Engineer: A loop phenylalanine stands out at this site on ribosome-binding factor A from Treponema pallidum, with several side chains of a 65-residue minibinder gathered around it.

The target sequence is MKQVSQLRVRKLGEHIRAEIAQLIMLGKIKDPRVSPFLSVNWVDVSGGMVCARVYVSSFMGKYKTKQGVQGLESAAGFIRSVLAKKLRLRQCPRLSFVYDESVRDGFSLSRKIDRLESGGVQTEHA

The starting binder is SEEEIEERILQEVLEEMDEEDRKIVEEYRKKYPEYIPSELMTVLNNSHPKFFHYWVEFGKRLDAQ

Here is the predicted structure of the unmutated complex.
Amino acid sequence: MKQVSQLRVRKLGEHIRAEIAQLIMLGKIKDPRVSPFLSVNWVDVSGGMVCARVYVSSFMGKYKTKQGVQGLESAAGFIRSVLAKKLRLRQCPRLSFVYDESVRDGFSLSRKIDRLESGGVQTEHA
Amino acid sequence: SEEEIEERILQEVLEEMDEEDRKIVEEYRKKYPEYIPSELMTVLNNSHPKFFHYWVEFGKRLDAQ
Repeated sequence: MKQVSQLRVRKLGEHIRAEIAQLIMLGKIKDPRVSPFLSVNWVDVSGGMVCARVYVSSFMGKYKTKQGVQGLESAAGFIRSVLAKKLRLRQCPRLSFVYDESVRDGFSLSRKIDRLESGGVQTEHA
Repeated sequence: SEEEIEERILQEVLEEMDEEDRKIVEEYRKKYPEYIPSELMTVLNNSHPKFFHYWVEFGKRLDAQ
């Protein structure tokens, strides 16, 4: 029982990811902070399908990616309305957008060998 | 240049792909000839979730420069 329910939650997450990625890529989100080159890497939907956390990353650096996250958060109402229509949801999960540091940390490890050249590890305390 | 570095990395990642995935990349290069490789890889990852590991690998090599 729980495996089937978790599978449906994961499939919803995959559909939400695809729709948000398409909106970003096609420039449908009218916030200038939302670059078409933001990646939507993962969507984690709560077990009750009440909330969805959207993990965002990019090759544009931490500052620009965080600006993109803020732009997506500002557009959350619009994004939810599109999702509800396209996925035919009775209730669309509330959207929370976060910078996906785990992916960036993984492939930015070699840059950290240069240590402290670009402001260092101490600038990452937030 | 930055574009030359990215192009070299893209070629390295392409060599790791099977023929089906390379054909998809070539389709996108024709559709978006103005995109530099990092932009291209992002659009590919957003359009084709199976490209996520290529996107991560591209990023690793880019950061190693």

Analyst: That is target F37. Every structure and binding effect we discuss is computed, not measured.

Engineer: Binder P49, in helix 4, rests against target R17. Could P49Y give a tighter hold?

Analyst: No, a far looser one is predicted, so the starting design remains the current lead. The mutant has no reliable placement, leaving no contacts to explain the loss.

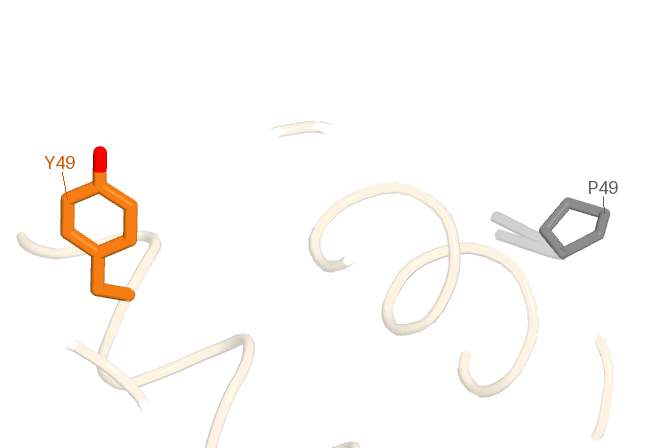
P49Y, with the old binder overlaid on the new pose; old side chains are gray, new ones orange and target residues blue, though none is near enough to appear here. Here and below, any dashes link polar atoms that lie close in one sampled model; a bond that most other predictions lack is treated as absent in the text.

Engineer: Binder I36, in a loop, makes no lasting target contact. Where does I36S stand?

Analyst: Slightly ahead in predicted binding, making it the current lead. Serine makes no lasting contact either, while binder W55 trades target S58 for N41. Any benefit is presumably indirect.

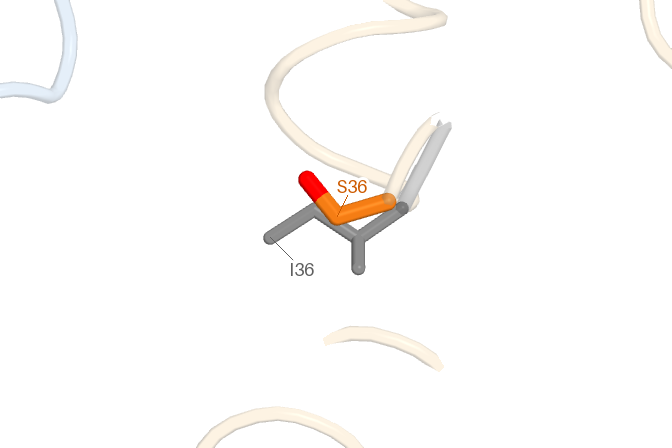
I36S, with no target residue near enough to show.

Engineer: In binder helix 3, M41 grazes target F59, and N45 hydrogen-bonds to target N41 and, through its backbone, R17. M41W/N45P would impair recognition: true?

Analyst: True, severely in the prediction, and no dependable pose emerges. Proline removes the side-chain amide and may distort the helix, but the bulky tryptophan could also be responsible.

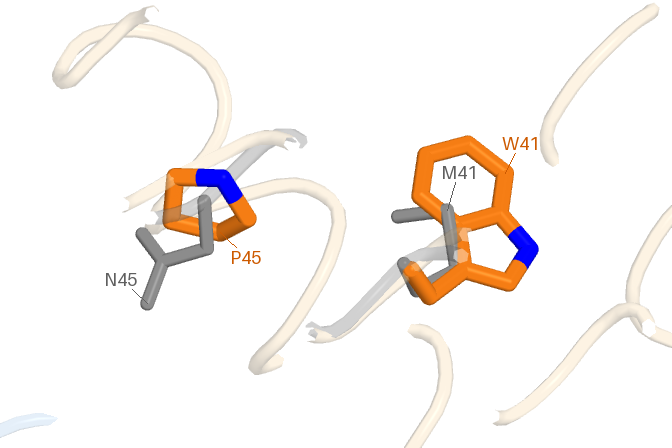
M41W/N45P, with the old binder overlaid on the new pose and no target residue within range.

Engineer: Binder D63, in helix 4, forms a salt bridge with target R104. Could D63E tighten the hold?

Analyst: No, the modelled hold stays similar, so D63 stays. Glutamate keeps the bridge and reaches target F107, suggesting either acid serves.

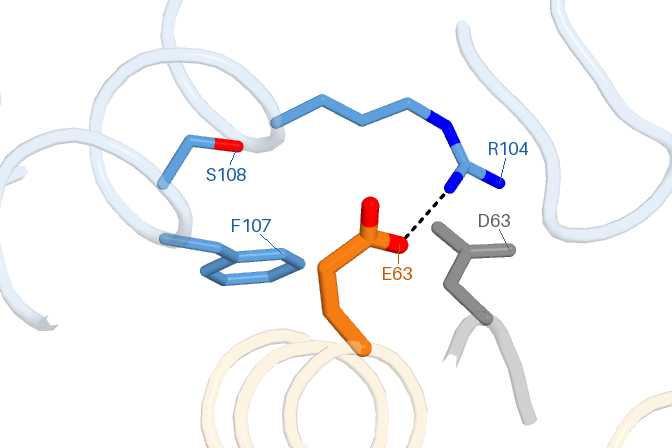
D63E beside target R104, F107 and S108.

Engineer: Binder T42, in helix 3, sits against target F37 and S39. How does T42S compare with the current lead?

Analyst: It is predicted to fall behind. Serine still touches target F37 and hydrogen-bonds to its backbone, but binder N45 and N46 lose their bonds to target N41 and V40, respectively. Threonine's methyl may keep this stretch seated.

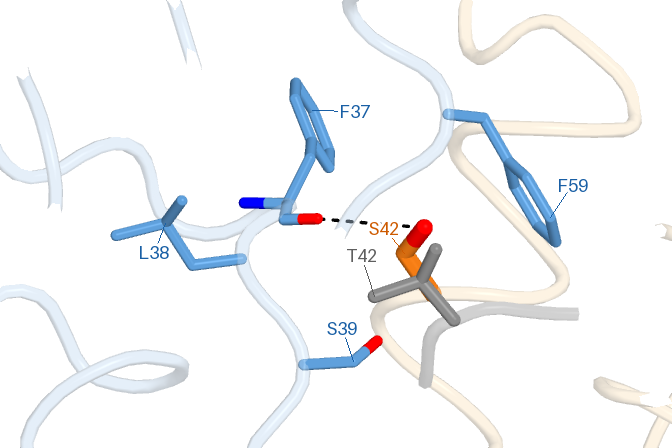
T42S among target F37, L38, S39 and F59.

Engineer: Binder Y35 leans on target F37 from a loop. Is it true that Y35A would impair recognition?

Analyst: True, predicted recognition suffers. Alanine loses that contact, probably because it is too short to cover the phenylalanine ring.

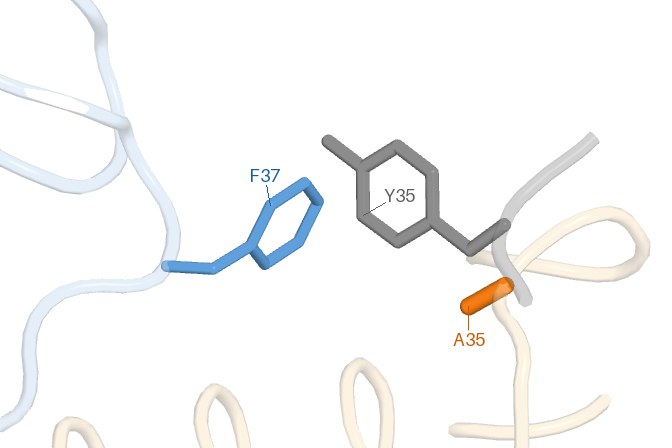
Y35A with target F37.

Engineer: Binder W55, in helix 4, touches target S39, N41, S57, F59 and V103. Could W55F hold tighter?

Analyst: Yes, slightly tighter by prediction, and it joins I36S in the current lead. Phenylalanine retains target S39, F59 and V103, and binder P49 regains target R17. The smaller ring may settle more easily.

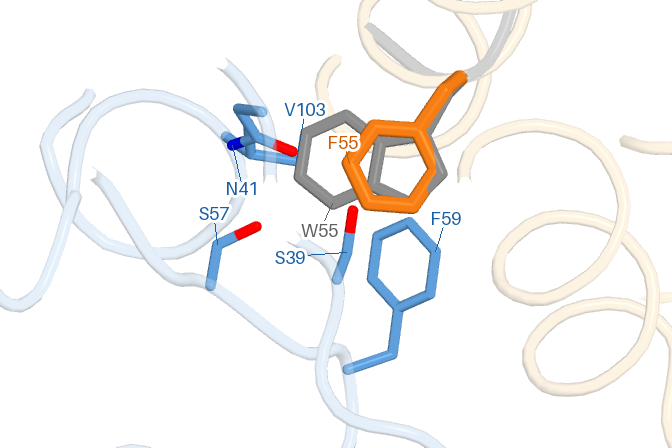
W55F with target S39, N41, S57, F59 and V103, the old binder overlaid on the new pose.

Engineer: Back to binder T42, against target F37 and S39. Where does T42I stand?

Analyst: Probably behind, in the prediction. Isoleucine keeps both contacts and adds target F59. Taken with serine, this suggests the position suits threonine's combination of a hydroxyl and a compact branch.

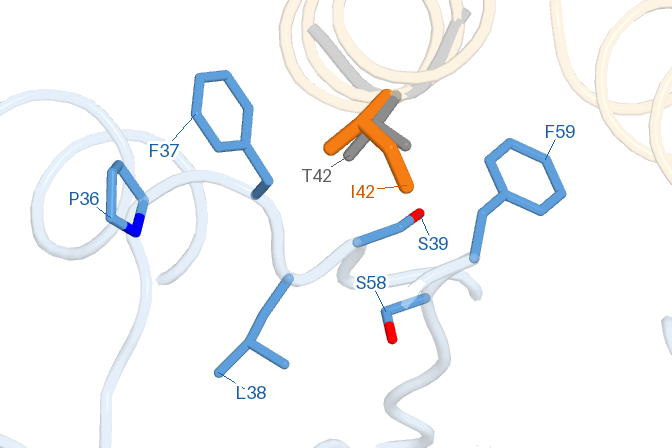
T42I near target F37, L38, S39 and F59.

Engineer: In binder helix 4, K60 has no stable partner, while D63 pairs with target R104 but lies near the like-charged D105. K60R/D63E would impair recognition: true?

Analyst: Not true; computed recognition stays steady, and neither change is kept. Arginine reaches target F107 and glutamate preserves the bridge, while binder P49 leaves target R17. These differences may cancel or simply matter little.

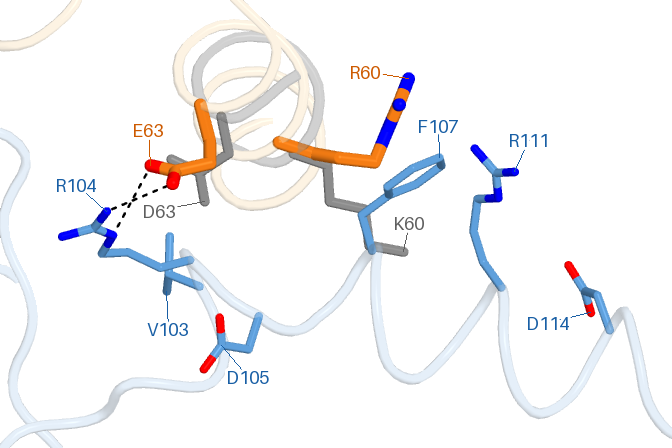
K60R/D63E near target R104, D105, F107 and R111.

Engineer: Binder F52, also in helix 4, lies against target N41, and D63 still pairs with target R104. Could F52A/D63A tighten the hold?

Analyst: No, the expected hold is far looser. Binder A52 touches target I113 instead, and A63 meets target R104 without a charge pair. Losing the ring, the bridge or both could explain it.

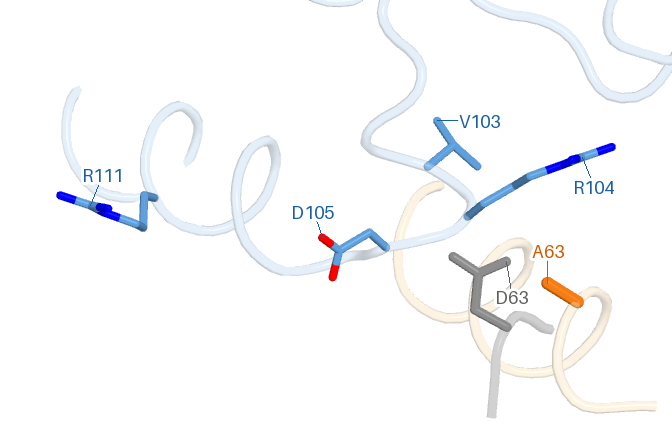
The D63A change beside target V103, R104, D105 and R111.

Engineer: Where does F52Y stand, adding a hydroxyl to that binder ring beside target N41?

Analyst: Level with the current lead in predicted binding, so F52 stays. Tyrosine keeps the contact, apparently doing the same job. Binder D63 loses its salt bridge, hinting that this pairing is dispensable.

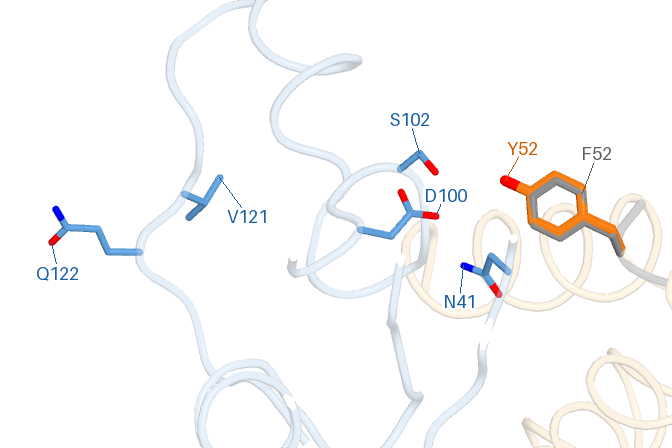
F52Y near target N41, D100 and S102.

Engineer: Binder F55 contacts target S39, F59 and V103, and its neighbor V56 just brushes that valine. F55Q/V56L would impair recognition: true?

Analyst: True, according to the prediction. Glutamine hydrogen-bonds to target S39 and touches F59, while leucine meets target D105. The pose shifts, and binder N45 loses its bonds to target S39 and N41. That may be the cost, though neither change can be blamed alone.

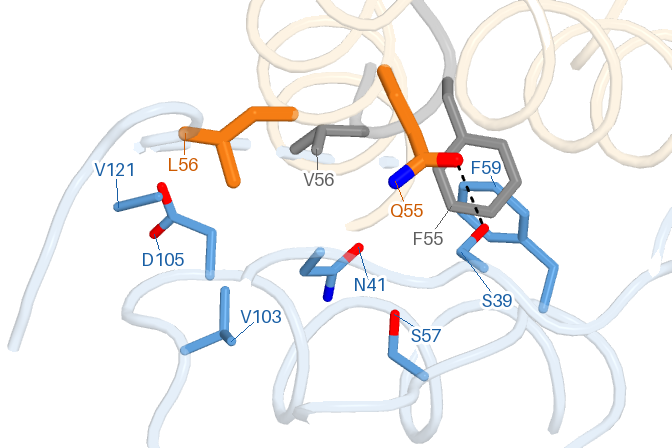
F55Q/V56L near target S39, N41, F59, V103 and D105.

Engineer: Could F55M, replacing the same ring against target S39, F59 and V103, give a tighter hold?

Analyst: No, the modelled hold is much looser, with no trustworthy pose to interpret. Being hydrophobic is apparently not enough here.

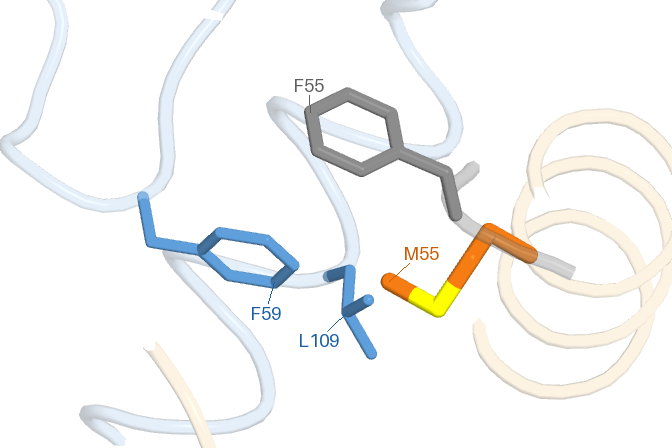
F55M with target F59 and L109, the old binder overlaid on the new pose.

Engineer: Binder S38, in helix 3, touches target F59. How does S38W compare with the current lead?

Analyst: It trails in predicted binding, although tryptophan spans target F37, F59 and M60. The added contacts don't explain the loss; the bulk may be awkward to accommodate.

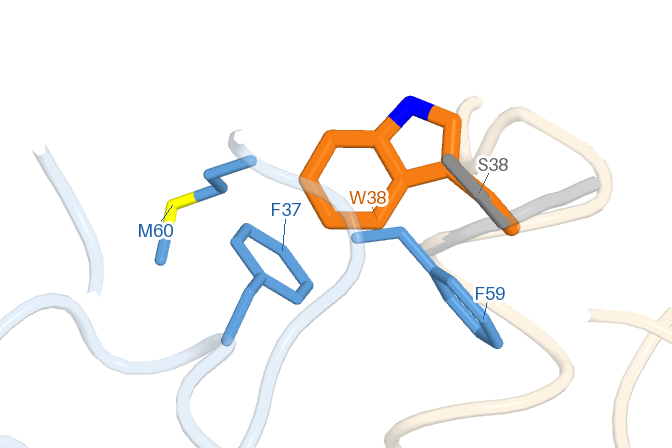
S38W with target F37, F59 and M60.

Engineer: F55N puts a small amide where the binder's ring meets target S39, F59 and V103. It would impair recognition: true?

Analyst: Not true; predicted recognition holds steady, and F55 stays. Asparagine retains only target F59, so the contacts don't explain this tolerance. A ring seems not to be strictly required.

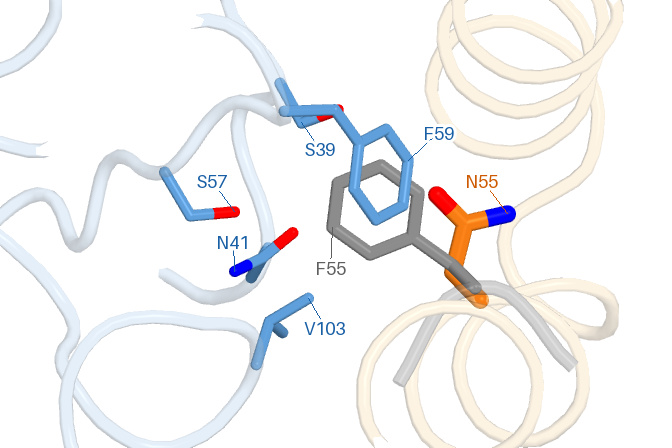
F55N among target S39, N41, S57, F59 and V103.

Engineer: Binder K30, in helix 2, has no regular target contact, while F55 meets target S39, F59 and V103. Could K30E/F55Y tighten the hold?

Analyst: Yes, a tighter hold is predicted, and this mutant becomes the current lead. Tyrosine keeps those contacts and adds a hydrogen bond to target S57, while binder E30 finds no stable partner. The new bond is a plausible cause, but the charge reversal could contribute too.

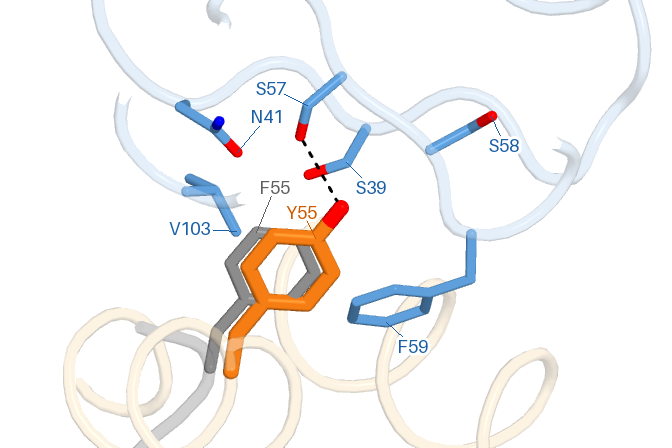
The F55Y change among target S39, N41, S57, S58, F59 and V103.

Engineer: Which design is best overall?

Analyst: The one carrying K30E/I36S/W55Y relative to the start. Its predicted binding is far better than the starting design's, and its interface is modelled with confidence.

Its sequence is SEEEIEERILQEVLEEMDEEDRKIVEEYREKYPEYSPSELMTVLNNSHPKFFHYYVEFGKRLDAQ

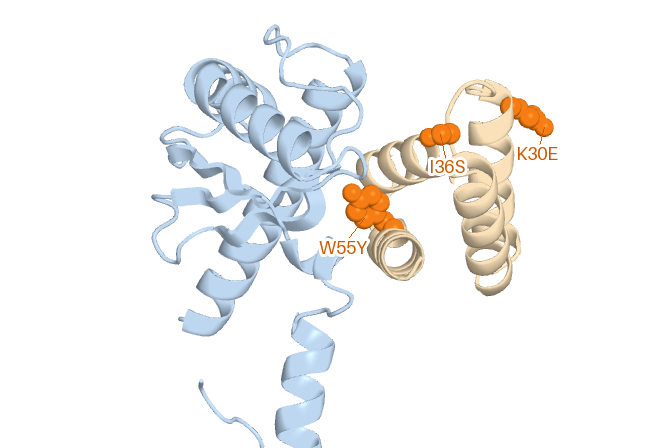
The whole final complex, with the target pale blue, the binder pale orange and the side chains changed by K30E/I36S/W55Y as orange spheres.

Engineer: So what does this target want from a binder?

Analyst: The predictions favor covering both loop phenylalanines: target F37 with binder Y35, E39, T42 and V43, and target F59 with binder S38, Y55 and F58. Alongside that packing, binder N45 hydrogen-bonds to target strand residues S39 and N41, and binder N46 to the backbone of target L38 and V40, so amides look well suited to both positions.

On the binder, the predictions favor tyrosine over alanine at 35, a small residue at 38, threonine at 42, proline at 49 and either phenylalanine or tyrosine at 52. At 55, the best design has a ring that also hydrogen-bonds, though asparagine does about as well as phenylalanine. Either acid suits 63.

They argue against tryptophan at 38, serine and probably isoleucine at 42, tyrosine at 49 and methionine at 55. M41W/N45P, F52A/D63A and F55Q/V56L are disfavored as pairs. Touching more of this target does not by itself improve predicted binding.